The target, a YdcH family protein from a Thermoanaerobaculia bacterium: MSQLDDFRQELLRTNDAFRRLHDQHQAADKRLSELTHRSLPSPEDEVEEKRLKLEKLALKDQMEAILREHRAGAPA

The starting nanobody, numbered sequentially rather than by an antibody scheme: QVQLQESGGGLVQPGGSLRLSCAASGSISIPLQMGWYRQAPGKQREQVATINIPGSIDYADSVKGRFTISRDNAKNTVYLQMNSLKPEDTAVYYCNAEVISRRLRLLNSWGQGTQVTVSS

Co-folded model of the target and the binder:
Amino acid sequence: MSQLDDFRQELLRTNDAFRRLHDQHQAADKRLSELTHRSLPSPEDEVEEKRLKLEKLALKDQMEAILREHRAGAPA
Amino acid sequence: QVQLQESGGGLVQPGGSLRLSCAASGSISIPLQMGWYRQAPGKQREQVATINIPGSIDYADSVKGRFTISRDNAKNTVYLQMNSLKPEDTAVYYCNAEVISRRLRLLNSWGQGTQVTVSS
Repeated sequence: MSQLDDFRQELLRTNDAFRRLHDQHQAADKRLSELTHRSLPSPEDEVEEKRLKLEKLALKDQMEAILREHRAGAPA
Repeated sequence: QVQLQESGGGLVQPGGSLRLSCAASGSISIPLQMGWYRQAPGKQREQVATINIPGSIDYADSVKGRFTISRDNAKNTVYLQMNSLKPEDTAVYYCNAEVISRRLRLLNSWGQGTQVTVSS
């Protein structure tokens, strides 16, 4: 298990903001997976897929910012 | 800092409808959750409805089927459509947003509230 994975697991246990972002990222990812497995996607499905990709990216960016702060404060 | 501006409150007869709006400004990120809470005189503030970024919704049992929350993430705005209003819905309604600050902290921001009065 990588040192980065250890930091993520610690943040999931101890950091409310990180945990909230992670849960929403997982929900967006699950919904996106459901959309991409449809055999006949509608134009509305394509709009929602694009929205979810952007929202998922925004959630990830905020999680990465918290992770970078955590790593900067950790012992070498 | 995040500022919340509610609108749409007022006086309405039982069975009537109102639509509340709340816009968040000053945030550099999309709020993780937005929602509506209400407080009647002499009572504790209670959750009415919340909605998160992917669109997951939670309603208080007392408003299910009558109230509908929706969200426009591009405008950082949340709406509450209130139908079939009852006298017990009379309260000050507060907008809430949970945001990540520039210092990477989870913060709850509250509006000043808008009065909803249901009376004949």

The site was helical, with the target's nonpolar Ala17, Leu21, Leu59 and Ile66 set among polar residues such as Arg20, Gln24, Glu55 and Gln62. The nanobody began with CDR1 against the target's Arg20, Leu21 and Gln24, CDR2 reaching from Gln24 to Glu55 and Leu59, and CDR3 around Ala17 and Ile66. Nothing was tested in the lab, so all structures and effects on binding are model predictions.

## Variant 1: I30L and L32P

These two CDR1 mutations ranked better than the start and became the baseline. Ile30 had only grazed the target's Gln62, whereas Leu30 made a backbone hydrogen bond to it. Pro32 gave up the leucine's packing on the target's Arg20 and Leu21 but kept the backbone bond to Gln24. Elsewhere, the binder's Pro54, Leu104 and Arg105 gained hydrogen bonds, suggesting that the loops had settled differently.

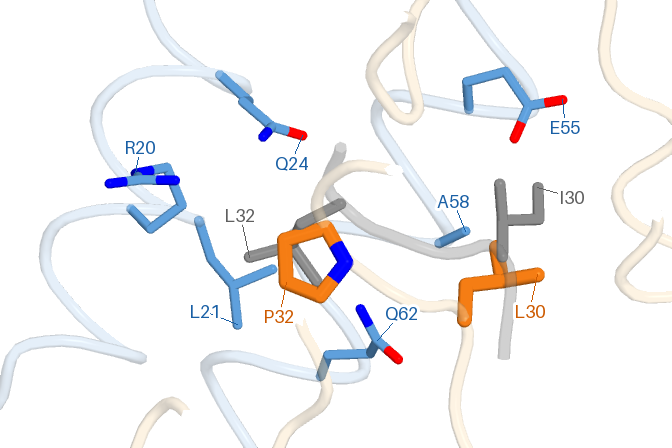
I30L and L32P near the target's Arg20, Gln24 and Gln62, with old side chains gray, new ones orange and target residues blue. These views use one predicted model apiece and draw its polar contacts as dashes; the text counts only contacts that most of the models share.

## Variant 2: I100M and L106M

With two methionines in CDR3, the variant scored far below the baseline. Ile100 had rested on the target's Ala17 and Leu21, and Leu106 on Asp16, Ala17 and Arg20. No reliable pose emerged. Methionine is also hydrophobic, but its flexible chain may fill these spots less snugly.

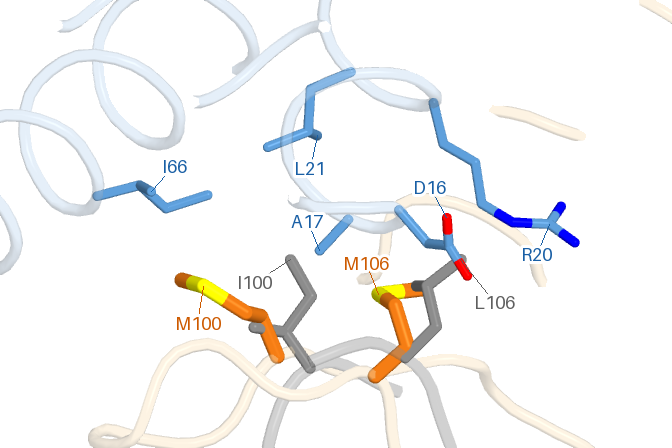
I100M and L106M by the target's Asp16, Ala17, Arg20 and Leu21.

## Variant 3: N52G and L106Y

This pair was predicted to bind much worse. Glycine removed the CDR2 side chain that had leaned on the target's Gln24, while tyrosine brought a large ring to the patch around the target's Ala17. The model could not place the binder with confidence, and either change might have been responsible.

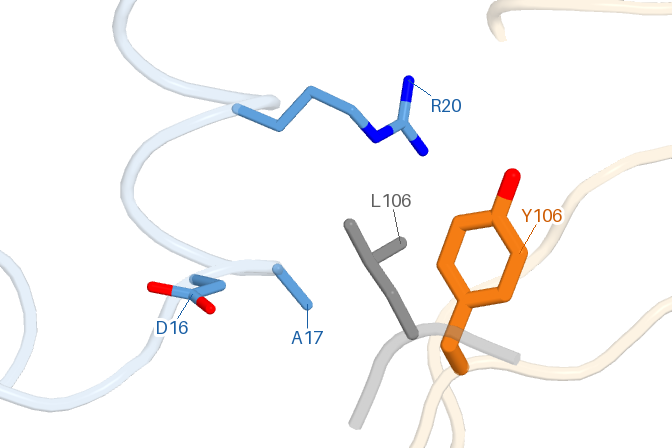
L106Y beside the target's Asp16, Ala17 and Arg20.

## Variant 4: I53E and P54Y

Changing these CDR2 neighbors gave a far inferior design by the score. Ile53 had packed against the target's Glu55 and Leu59, and Pro54 against Gln24 and Leu59, each also making a backbone hydrogen bond. The variant's pose was uncertain, but an acid beside the target's Glu55 would be expected to repel it.

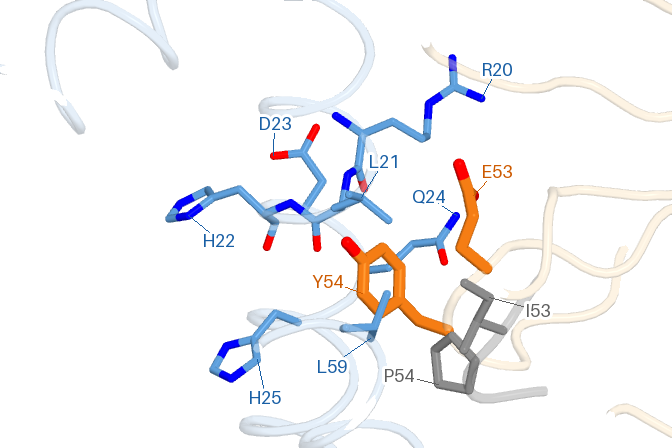
I53E and P54Y, laid onto the earlier design's pose, near the target's Gln24 and Leu59.

## Variant 5: S29D and L106W

Together, S29D and L106W ranked far worse. Ser29 in CDR1 had touched the target's Gln62 and now carried a charge, while a bulky indole replaced the leucine lying against the target's Asp16, Ala17 and Arg20. With no dependable pose, the two effects could not be separated.

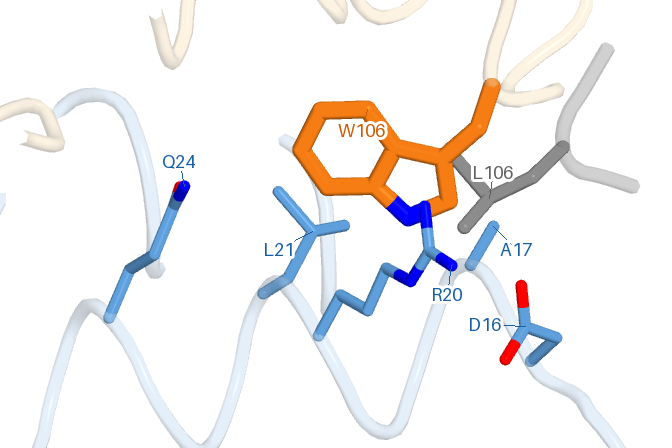
L106W with the target's Asp16, Ala17 and Arg20.

## Variant 6: P31I and Q33G

This CDR1 variant scored above the baseline and replaced it. Neither new residue held a steady contact, and of the old pair only Gln33 had brushed the target, at Arg20. Their neighbors shifted instead: Ser29 hydrogen-bonded to the target's Gln62, Leu30 traded its bond to Gln62 for packing, and Pro32 settled on Arg20. The binder's Asn52 and Pro54 lost their packing on the target's Gln24. Removing a proline and adding a glycine may have freed the loop to fit more closely.

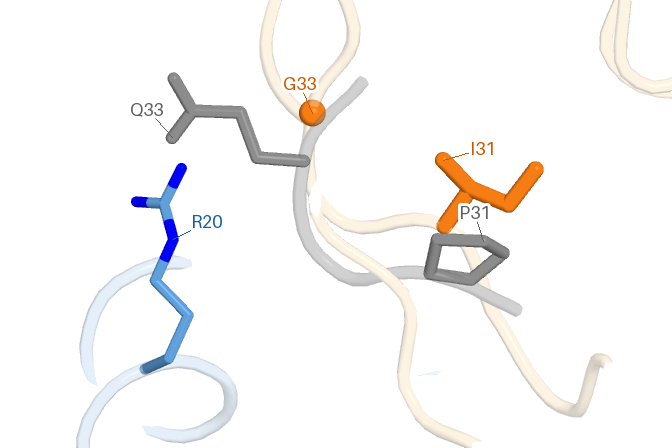
P31I and Q33G, shown with the target's Arg20.

## Variant 7: L30F and I53E

The model predicted much worse binding for this combination. Phe30 reached further than leucine, adding the target's Leu21 and Leu59 to its contact with Gln62. Glu53, however, left the target's Leu59, lost the backbone bond to Gln24 and sat close to the like-charged Glu55. The binder's Pro32 also lost its bond to Gln24. Repulsion is a plausible cause, though the larger ring could have displaced CDR1 too.

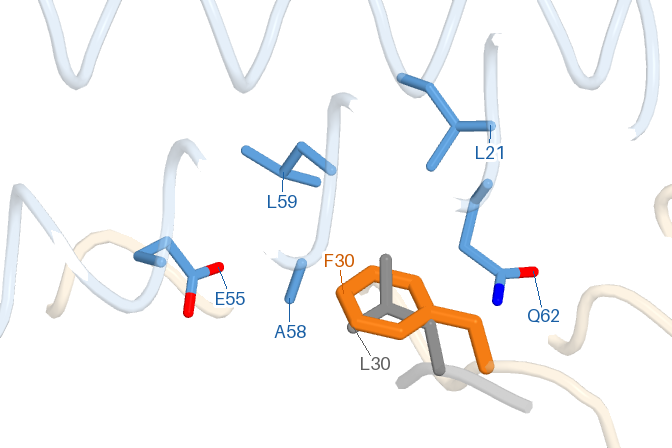
L30F among the target's Leu21, Leu59 and Gln62.

## Variant 8: L30N and E98W

By the score, this variant was greatly inferior. Asparagine made position 30 polar where leucine had packed on the target's Gln62, and tryptophan removed the CDR3 acid that formed a salt bridge with the target's Arg20. No convincing complex was found.

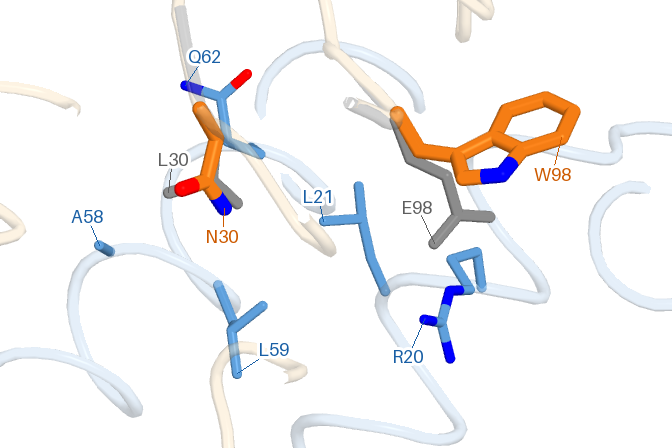
L30N and E98W, overlaid on the earlier pose, with the target's Arg20 and Gln62.

## Variant 9: P32E and N52G

P32E with N52G fell far below the baseline's score. Pro32 had packed on the target's Arg20 and bonded through its backbone to Gln24, while the binder's Asn52 by then hydrogen-bonded to Arg20. A glutamate might seem a natural partner for that arginine, but the variant had no trustworthy pose. The nonpolar contact may have mattered more than an extra charge.

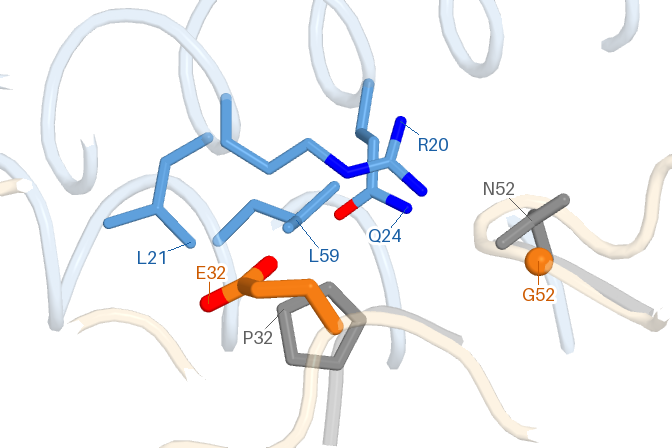
P32E and N52G, placed on the earlier pose, beside the target's Arg20 and Gln24.

## Variant 10: I53V and E98Y

These mutations ranked much worse and left the pose unresolved. Valine is one carbon shorter than the isoleucine that had spanned the target's Gln24, Glu55 and Leu59. Tyrosine, like tryptophan before it, could not supply the salt bridge to the target's Arg20, arguably the more drastic loss.

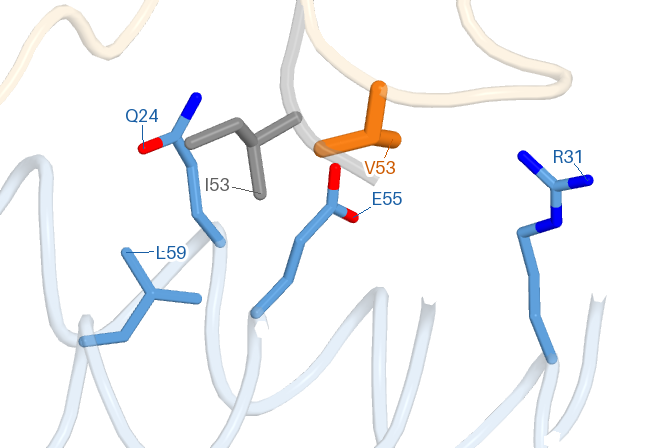
I53V, superimposed on the earlier pose, near the target's Gln24, Glu55 and Leu59.

## Variant 11: I100L and L106I

Swapping the two CDR3 isomers was predicted to make binding far worse. Both original residues had rested on the target's Ala17, with Leu106 also touching Asp16, and the variant could not be placed reliably. Size and hydrophobicity were unchanged, which suggests that the branching of at least one side chain mattered.

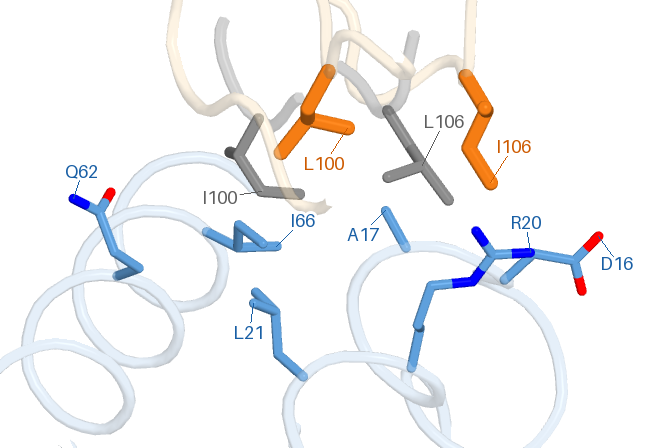
I100L and L106I around the target's Asp16, Ala17 and Leu21.

## Variant 12: P32R and I100L

This design scored well below the baseline, a large drop. Arginine put a positive charge where proline had packed on the target's Arg20, and leucine again replaced the isoleucine on the target's Ala17. The pose was too uncertain to tell repulsion from poor fit.

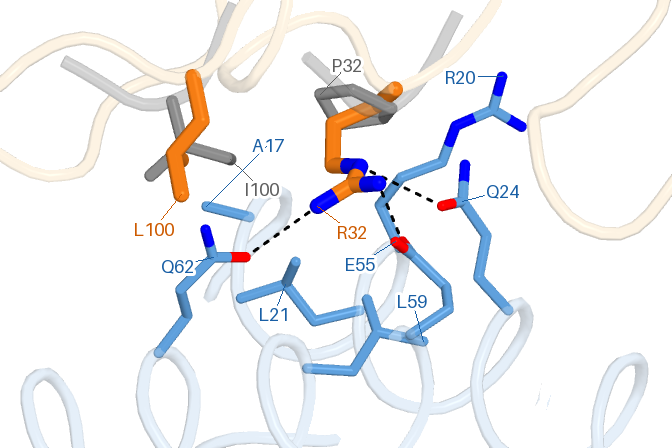
P32R and I100L with the target's Ala17, Arg20 and Gln24.

## Variant 13: P32L and R105H

Restoring Leu32 alongside R105H was superior by the score, and both mutations were carried forward. Leucine kept proline's contacts with the target's Arg20 and Gln24 and added packing on Gln24. In CDR3, His105 just grazed the target's Ala17, where arginine had held no steady contact. The binder's Leu30 also spread onto the target's Ala58 and Leu59. Fuller CDR1 packing may have outweighed two costs: the binder's Asn52 lost its bond to the target's Arg20, and framework Arg71 came near the target's Arg51.

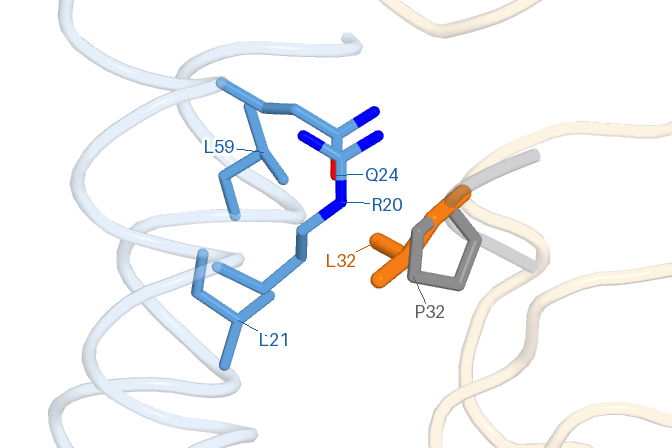
P32L against the target's Arg20, Leu21 and Gln24.

## Variant 14: L32I and G55S

The variant carrying L32I and G55S ranked far worse, without a credible pose. Leu32 had packed on the target's Arg20 and Gln24, while Gly55 in CDR2 made only glancing contact with the target's Arg51. Isoleucine branches nearer the backbone, and serine allows fewer backbone shapes than glycine, so either could have distorted a loop.

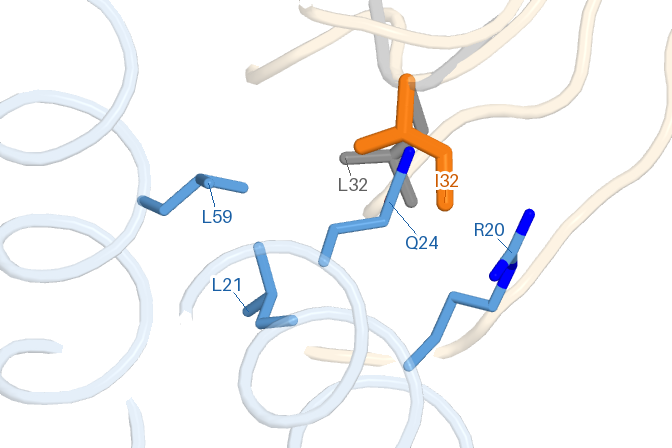
L32I, laid onto the earlier pose, by the target's Arg20 and Gln24.

## Variant 15: S29A and P54L

This pair scored about level with the baseline, which stayed in place. Ala29 could not make serine's hydrogen bond to the target's Gln62. Leu54 kept proline's contacts with the target's Ala27, Ala28 and Arg51 and also reached Leu52. Meanwhile, the binder's Ile53 lost its bond to the target's Gln24, and Arg71 its salt bridge with Glu55. Extra packing may have offset the polar losses.

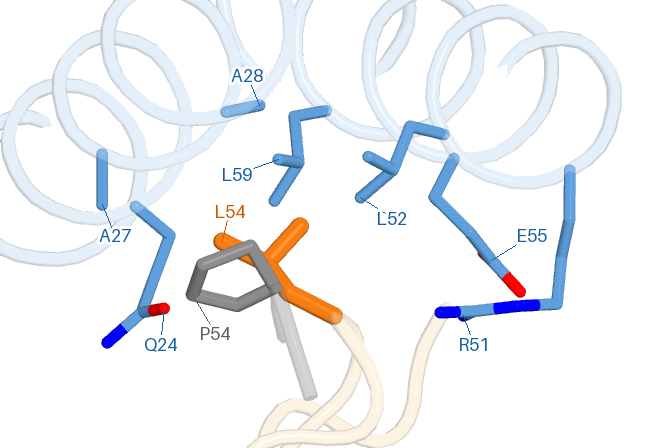
P54L next to the target's Ala27, Ala28, Arg51 and Leu52.

## Variant 16: E98P and L106E

Predicted binding was far worse with these CDR3 mutations, and no pose stood out. Proline removed the salt bridge to the target's Arg20 and may have strained the backbone. Glu106 offered a replacement acid, but in a spot where leucine had packed against the target's acidic Asp16 as well as Ala17 and Arg20.

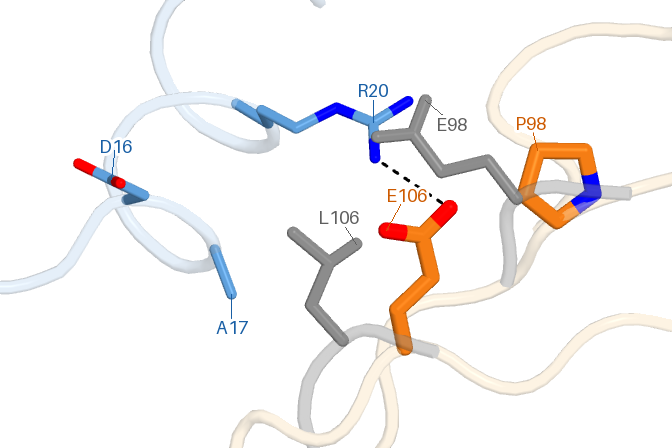
E98P and L106E facing the target's Asp16, Ala17 and Arg20.

## Variant 17: L32Y and L106N

L32Y with L106N was markedly inferior by the score. Both leucines had packed on the target's Arg20, and one became a large aromatic, the other a small amide. The model found no firm placement, consistent with a preference for leucine's shape on this surface.

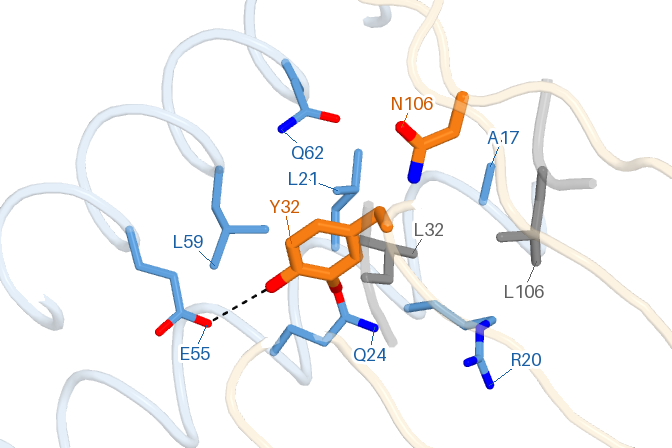
L32Y and L106N near the target's Ala17, Arg20 and Gln24.

## What the target wants

The best design was variant 13, which ranked far better than the start and had a confidently predicted interface. It retained I30L, P31I, Q33G and R105H, with position 32 back at leucine.

Its sequence: QVQLQESGGGLVQPGGSLRLSCAASGSISLILGMGWYRQAPGKQREQVATINIPGSIDYADSVKGRFTISRDNAKNTVYLQMNSLKPEDTAVYYCNAEVISRRLHLLNSWGQGTQVTVSS

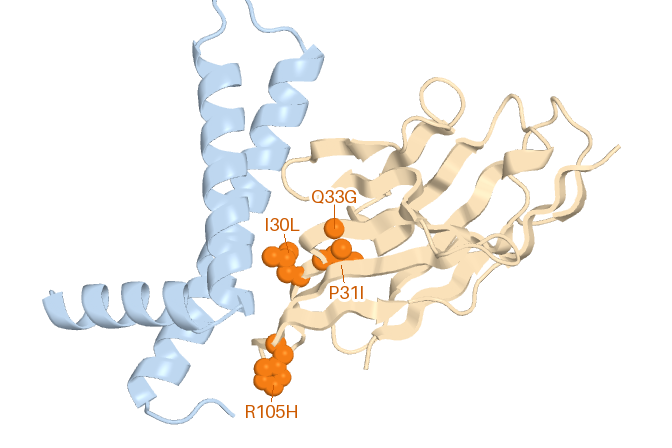
The whole final complex, with the target pale blue, the binder pale orange and side chains that differ from the start as orange spheres.

The predictions favor medium-sized aliphatic side chains laid along the helices. In CDR1, Leu30 covered the target's Ala58, Leu59 and Gln62, and Leu32 covered Arg20 and Gln24. CDR2's Ile53 lay on the target's Gln24, Glu55 and Leu59. In CDR3, Ile100 and Leu106 shared the target's Ala17, while Leu104, never mutated, met Ala65, Ile66 and Glu69.

They also favor keeping the polar anchors: an acid at binder position 98 for the target's Arg20, and backbone hydrogen bonds from positions 32 and 53 to its Gln24. Positions 29 and 54 had some latitude, and changes at 31 and 33, with little or no direct contact, appeared to help by reshaping CDR1.

The changes to avoid appear to be an acid at binder position 53, charge or aromatic bulk at 32, and replacement of Glu98, Ile100 or Leu106, even by an isomer. Every variant carried two mutations, so these preferences remain inferences from paired changes.